# Designing a minibinder against a YbaB/EbfC family protein

The target was a YbaB/EbfC family nucleoid-associated protein from an unclassified Nonomuraea.

Target sequence: MTHAGAFNQGRDGDLDGLVRDFQGWVDAFAGALSELADRRLTGVDDTGRVAATISGTGRLLQVTIDPRAIRDLDHAALGQAVFQAILAARERMGEGLDETIAALSGGRSTAEPDVLQPYFDAVLRQE

Starting binder: NPPIPLSATFRAFLRFSLEVLRPKAERLEEILESGPDLTPEQEEEILAALAAARALMREIEEMLA

Predicted complex (target, then binder):
């Protein structure tokens, strides 16, 4: 199964395997993006009166504001409430994305367990 | 009102996708150009896979831009 000696210039079996592996990655990434785009994640501010809904890819889809928030908050506080709701939604998005990345890692190869590690490290160091 | 920036985790996922796909696509392109004789079926299969991958990579690059 880990037969590395199968490499040979002009062997059809090696080419078929290479193409199938490539198609598998294309399908996996395209499927993951499609599934993420279909997700709807909702976050709320501290009062529960302002809600934001984003897609799994981070696109803002809707902001819902309870009329009591409009009546009771000045413009700055309302802006902060909207911002808080969006951040809460993005935290939920991050959790779903971690699951998607884990599934791609587990579904592709156990021989490449740290293929994602450099990207996770880069994410943790980014500001 | 600017759009919400992509999350760092999502950007990392997109970059990872490109770093997996680009070298594999380049290998298949080299096979088309200077590899062994291909049957018409093999050539068509590689071209279809490359077309799908190029469309996906372009979409990803647009998201990262």
């Amino acid at each position: 199964m880990t037969h590395a000696g199968a490499f040979n210039q002009g062997r059809d079996g090696d080419l078929d395997g290479l193409v199938r592996d490539f198609q598998g990655w294309v399908d996996a990434f395209a499927g993951a993006l499609s599934e993420l785009a279909d997700r709807r994640l909702t976050g709320v501010d501290d009062t529960g009166r302002v809600a934001a809904t984003i897609s799994g890819t981070g696109r803002l889809l809707q902001v819902t504001i309870d009329p009591r928030a409009i009546r009771d908050l000045d413009h700055a506080a309302l802006g902060q409430a909207v911002f808080q709701a969006i951040l809460a939604a993005r935290e939920r998005m991050g959790e779903g994305l971690d699951e998607t990345i884990a599934a791609l890692s587990g579904g592709r190869s156990t021989a490449e367990p740290d293929v994602l590690q450099p990207y996770f490290d880069a994410v943790l160091r980014q500001e | 009102n600017p759009p919400i920036p992509l999350s760092a985790t999502f950007r990392a996922f997109l970059r990872f996708s490109l770093e997996v796909l680009r070298p594999k696509a380049e290998r298949l392109e080299e096979i088309l150009e200077s590899g062994p004789d291909l049957t018409p079926e093999q050539e068509e299969e590689i071209l279809a896979a490359l077309a799908a991958a190029r469309a996906l990579m372009r979409e990803i690059e647009e998201m990262l831009a």

All structures and binding outcomes here were computed, and none was tested by experiment.

## Step 1: Phe13 to Trp and Val20 to Tyr

In the binder's first helix, Phe13 touched target Phe29, Leu33, Ile101 and Leu104, while Val20 touched target Trp25 and Phe29. The binder with both substitutions was a weaker predicted hit than the starting design. Trp13 traded target Leu33 for Leu36 and Leu97. Tyr20 kept only Trp25, and binder Phe16 and Leu21 also lost target Phe29. Together, the larger rings may have crowded this face of the helix.

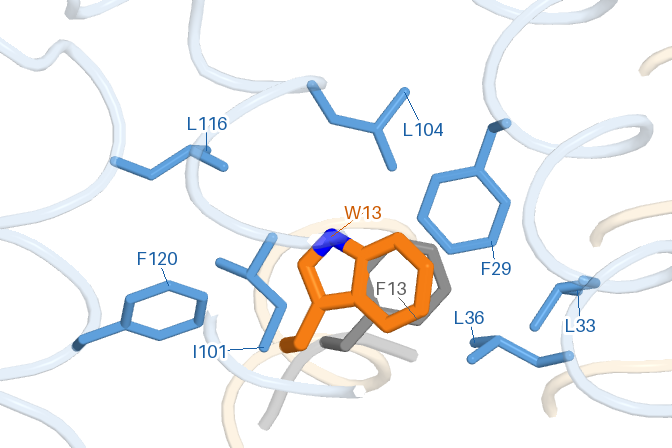
Phe13 to Trp near target Phe29, Leu33 and Ile101, with the old side chain gray, the new one orange and target residues blue. In every panel, a dashed line is a polar contact in that particular model; the text follows the consensus of the predictions, so the two can differ.

## Step 2: Ile4 to Trp and Ser7 to Gly

In the binder's N-terminal loop, Ile4 lay against target Leu60, Ile86 and Arg90, and Ser7 grazed Arg90, Met93 and Leu97. Predicted binding stayed put. Trp4 found no lasting partner, and Gly7 only brushed target Arg90. The contacts did not explain why this loss was tolerated.

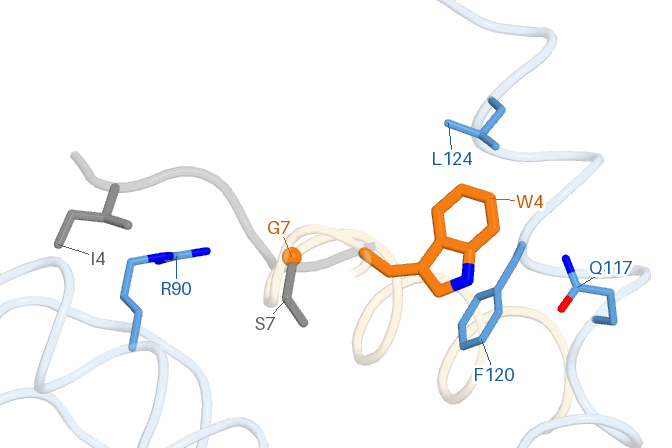
Ile4 to Trp and Ser7 to Gly, with target Arg90, Gln117 and Phe120 and the old binder overlaid on the new pose.

## Step 3: Phe13 to Trp

Binder Phe13, which met target Phe29, Leu33, Ile101 and Leu104, was now changed alone. The substitution did not move predicted binding. Trp13 exchanged target Leu104 for Ala32, so this hydrophobic patch apparently accepted either ring. The setback in step 1 therefore probably involved Tyr20 or the combination.

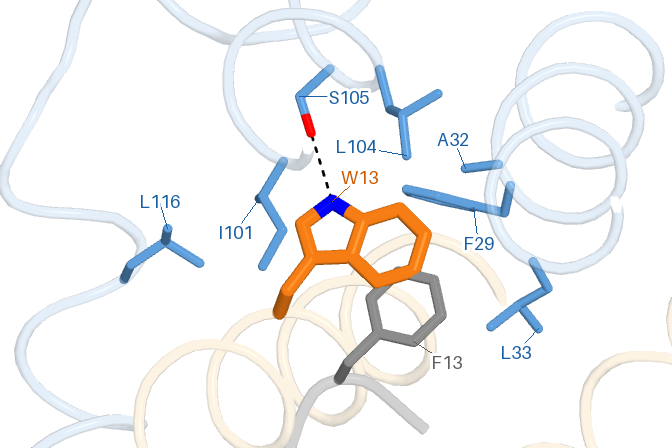
Phe13 to Trp among target Phe29, Ala32, Leu33 and Ile101.

## Step 4: Gln42 to Met

Gln42, in the binder's second helix, touched target Leu15. As modeled, Met appeared to leave binding unaffected. It kept Leu15 and reached target Asp16, but a nonpolar side chain probably had little to gain beside an acid.

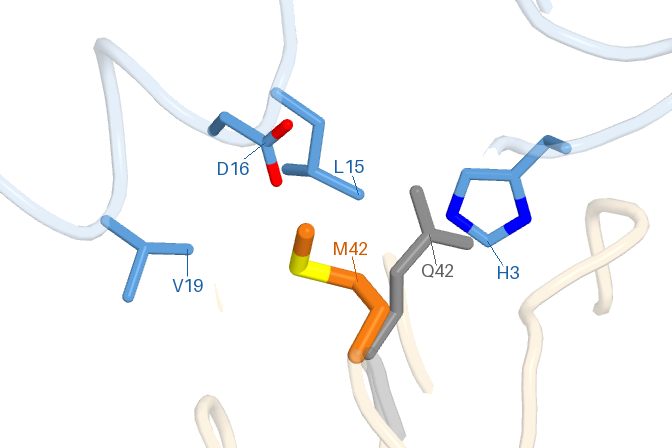
Gln42 to Met near target Leu15 and Asp16, with the old binder overlaid on the new pose.

## Step 5: Glu19 to Trp and Leu50 to Val

Glu19, in the binder's first helix, hydrogen-bonded to target Tyr119, and Leu50, in the second, touched target Phe22. This binder was a predicted hit comparable to the running best, still the starting design. Trp19 gave up the hydrogen bond but lay against target Tyr119 and Val123, while Val50 only skimmed Phe22. Gains and losses may have canceled.

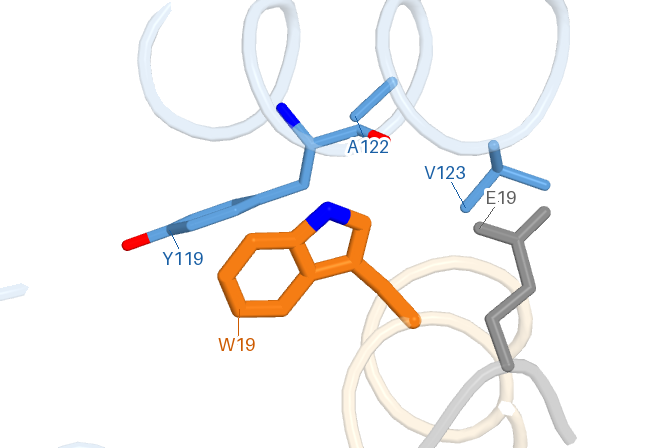
Glu19 to Trp beside target Tyr119 and Val123.

## Step 6: Ser7 to Pro and Gly35 to Lys

Binder Ser7 grazed target Arg90, Met93 and Leu97, while Gly35, between the binder's helices, had no consistent target contact. Predicted binding went up, and both substitutions were carried forward. Pro7 settled against target Met93, as did binder Phe10, whereas Lys35 merely came near the like charge of target Arg11. Proline may have stiffened the loop while adding nonpolar surface, though neither substitution was tried alone.

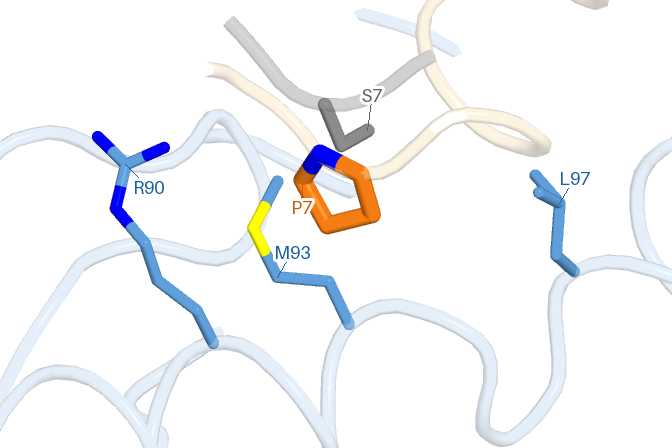
Ser7 to Pro near target Arg90, Met93 and Leu97.

## Step 7: Ala49 to Val

Ala49, in the binder's second helix, touched target Phe22. The substitution made no real difference to predicted binding. Val49 added target Gln23, but binder Leu50 lost Phe22, suggesting that the extra bulk only redistributed the packing.

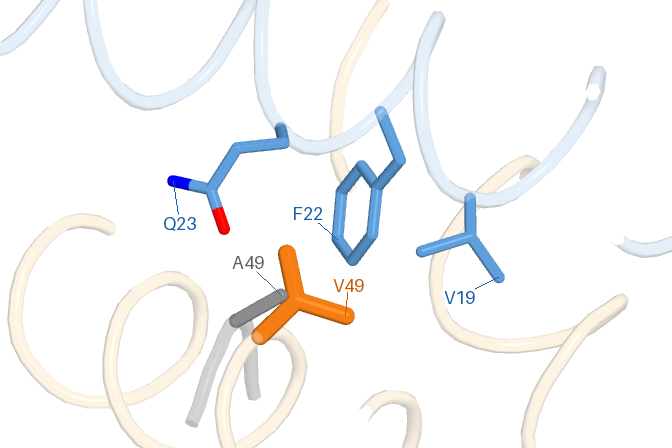
Ala49 to Val near target Val19, Phe22 and Gln23.

## Step 8: Ile4 to Lys and Phe10 to Asn

Binder Ile4 touched target Phe83, Ile86 and Arg90, with a backbone hydrogen bond to Arg90. Phe10, early in the binder's first helix, met target Thr57 and Met93. In the model, the pair appeared to impair binding. Lys4 lost steady contact, Asn10 touched only target Leu97, and binder Pro7 left Met93. Polar side chains probably suited this largely nonpolar surface poorly. Losing the contacts of Ile4 had been tolerated in step 2, which cast suspicion on Asn10 without isolating it.

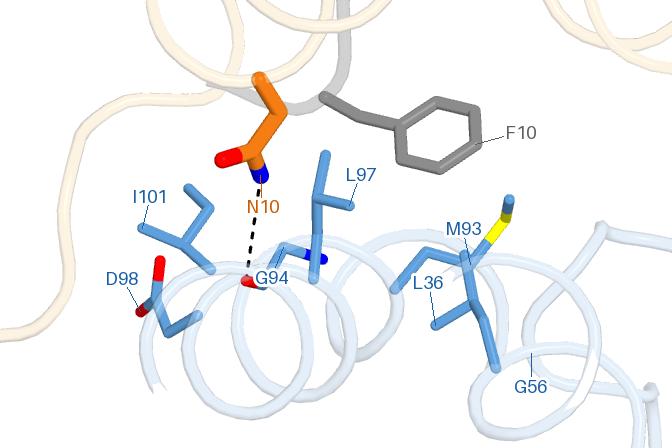
Phe10 to Asn near target Met93, Leu97 and Ile101.

## Step 9: Leu50 to Arg

Binder Leu50 rested against target Phe22. The binder with Arg there was a weaker predicted hit than the running best. Arg50 made no stable target contact, and binder Ala25 also lost Phe22. Since Val had been tolerated in step 5, the likely problem was a long, charged side chain disturbing the hydrophobic cluster.

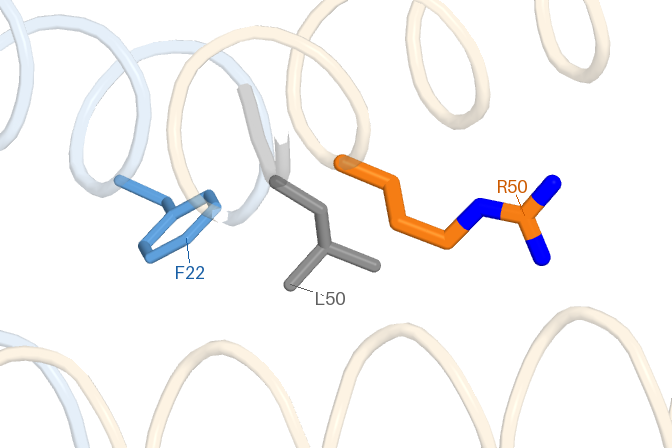
Leu50 to Arg beside target Phe22.

## Step 10: Ile31 to Arg and Leu56 to Val

Ile31, late in the binder's first helix, touched target Leu15, and Leu56, in the second, spanned target Val26, Phe29 and Ala30. Predicted binding held level. Arg31 kept Leu15, perhaps through the nonpolar part of its chain, while the shorter Val56 reached only Ala30. Neither position seemed to require its original side chain.

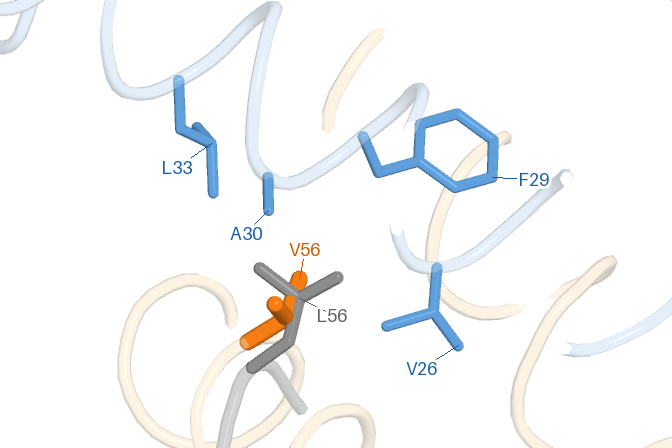
Leu56 to Val facing target Val26, Phe29 and Ala30.

## Step 11: Glu45 to Arg and Ala52 to Ser

In the binder's second helix, Glu45 touched target Val19 and Ala52 brushed target Val26. The pair did not shift predicted binding. Arg45 formed a salt bridge with target Asp16, and Ser52 hydrogen-bonded to target Gln23. Such polar bonds may have done little more than replace bonds to water.

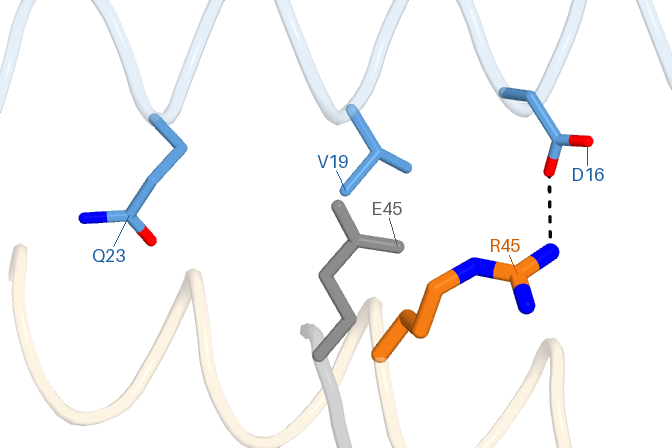
Glu45 to Arg near target Asp16, Val19 and Gln23.

## Step 12: Leu28 to Tyr

Leu28, in the binder's first helix, touched target Leu18 and Phe22. Tyr appeared to impair modeled binding severely. It kept both partners, added target Val19 and hydrogen-bonded to the backbone of Leu18 and Val19, while binder Ala25 lost Phe22. Despite the added contacts, a large ring with a polar tip was probably a poor fit so close to the target helix.

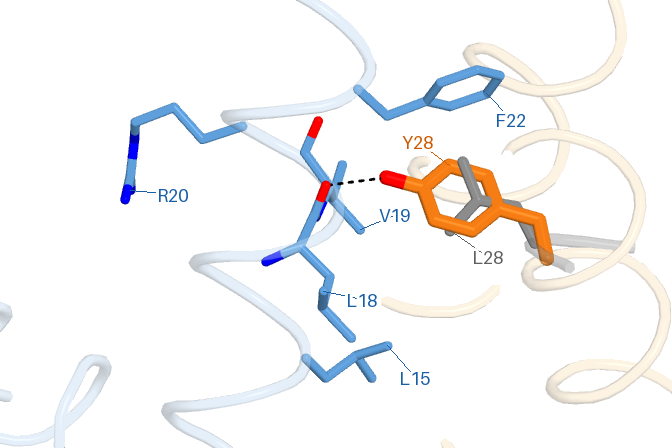
Leu28 to Tyr against target Leu18, Val19 and Phe22.

## Step 13: Phe16 to Ser

Phe16, midway along the binder's first helix, touched target Phe29, Leu116 and Tyr119. The binder with Ser was a stronger predicted hit and became the running best. Ser16 had no persistent target contact, but the pose shifted. Binder Ile4 now met target Ile54 and Gly58 and formed a backbone-to-backbone hydrogen bond with Gly58. The ring may have been holding the binder away from a better placement.

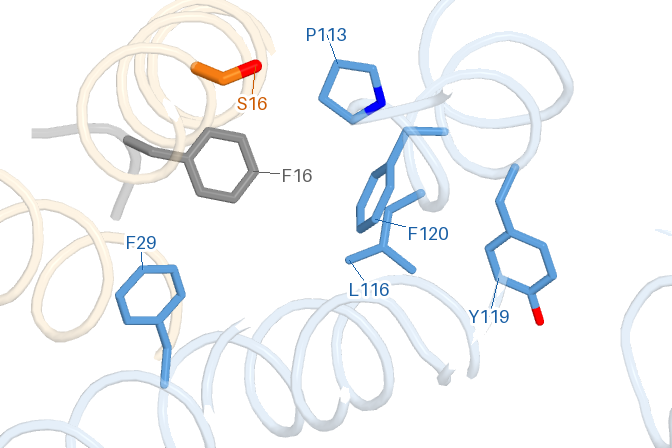
Phe16 to Ser near target Phe29, Leu116 and Tyr119.

## Step 14: Ile4 to Leu and Ala49 to Gly

Binder Ile4 touched target Ile54, Gly58 and Arg90, and binder Ala49 touched target Gln23. Predicted binding stayed where it was. Leu4 kept those partners and the backbone bond to Gly58, and added target Ile86. Gly49 only grazed target Phe22 and Gln23. The site appeared to accept either branched side chain at position 4, and position 49 again seemed undemanding.

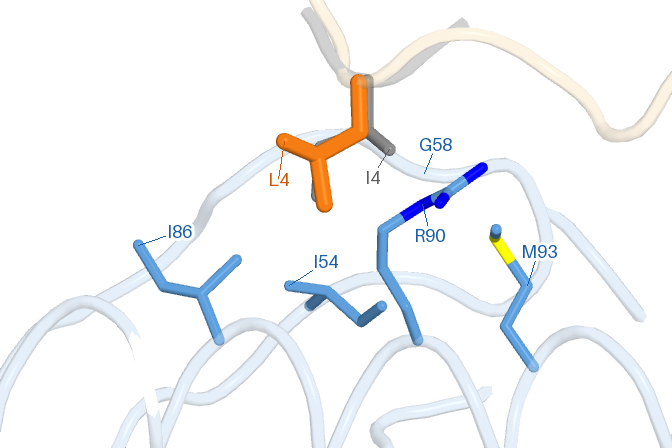
Ile4 to Leu among target Ile54, Gly58, Ile86 and Arg90.

## Step 15: Pro3 to Arg and Val20 to Tyr

Binder Pro3 only brushed target Gly58, and binder Val20 now made just a glancing contact with target Gln117. The pair improved predicted binding and was carried forward. Arg3 hydrogen-bonded to the backbone of target Thr57 and lay along Gly58 and Arg59, despite the latter's like charge. Binder Pro2 gained a backbone-to-backbone bond with target Leu60, and binder Arg27 a salt bridge with target Asp121.

Tyr20 rested against target Trp25 and Pro113, both good partners for an aromatic ring. It may have found room that was missing in step 1, when binder Phe16 and Trp13 were present. Credit could not be divided between the two substitutions.

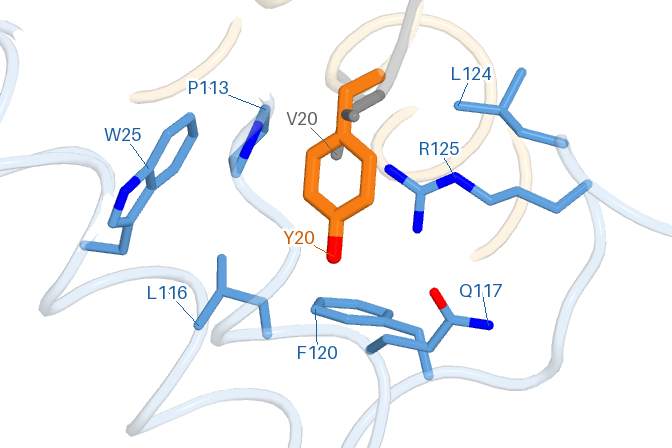
Val20 to Tyr near target Trp25, Pro113 and Gln117.

## Step 16: Ser17 to Gly and Tyr20 to Val

Binder Ser17 touched target Phe29, and binder Tyr20 touched target Trp25 and Pro113. The modeled pair appeared to weaken binding. Gly17 only skimmed Trp25 and Phe29, and Val20 met Trp25 and target Leu116. The pose shifted, and binder Pro2 and Arg3 lost their hydrogen bonds to the target backbone. Removing the ring, loosening the helix with glycine, or both could have been responsible.

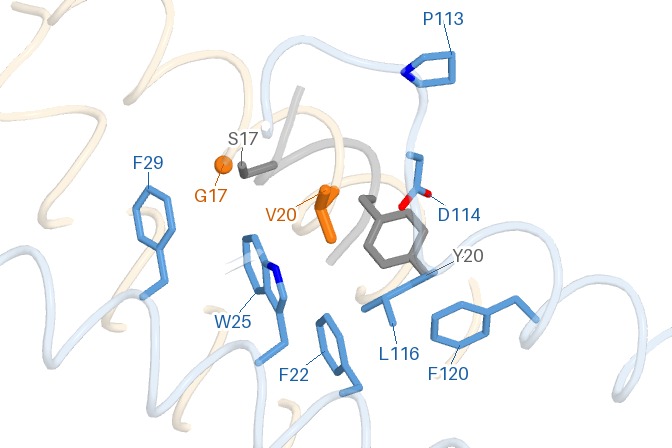
Ser17 to Gly and Tyr20 to Val near target Trp25, Phe29, Pro113 and Leu116.

## The final design

The best design overall came from step 15 and carried Pro3 to Arg, Ser7 to Pro, Phe16 to Ser, Val20 to Tyr and Gly35 to Lys. Its interface was confidently modeled, and its predicted binding was far better than that of the starting design.

Final binder: NPRIPLPATFRAFLRSSLEYLRPKAERLEEILESKPDLTPEQEEEILAALAAARALMREIEEMLA

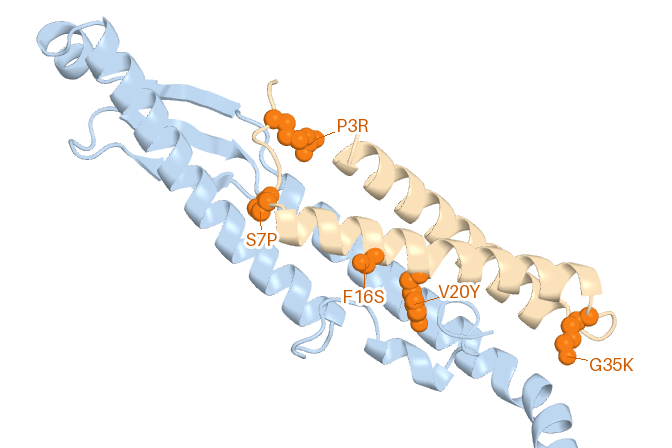
The final complex, with the target pale blue, the binder pale orange and the side chains that differ from the start as orange spheres.

## What the target wants from a binder

The predictions favored nonpolar cover along the target's helices. Binder Leu21, Leu28 and Ala53 gathered around target Phe22, while binder Phe13, Leu56 and Ile60 met target Phe29, and binder Phe10 covered target Leu97 and Ile101. Position 13 accepted Phe or Trp. Position 16 did better with a small side chain, and in that setting Tyr20 with Ser17 was preferred to Val20 with Gly17.

They also favored an N-terminal loop that hydrogen-bonded to the target backbone at Thr57, Gly58 and Leu60. Ile or Leu suited binder position 4, and Arg3 and Pro7 each arrived as part of a favorable pair.

The predictions argued most strongly against Tyr at binder position 28, and also against Arg at 50, Lys4 with Asn10, and Trp13 with Tyr20 while Phe16 remained. New polar bonds to target Asp16 and Gln23 brought no predicted gain, and a good fit appeared to matter more than added contacts.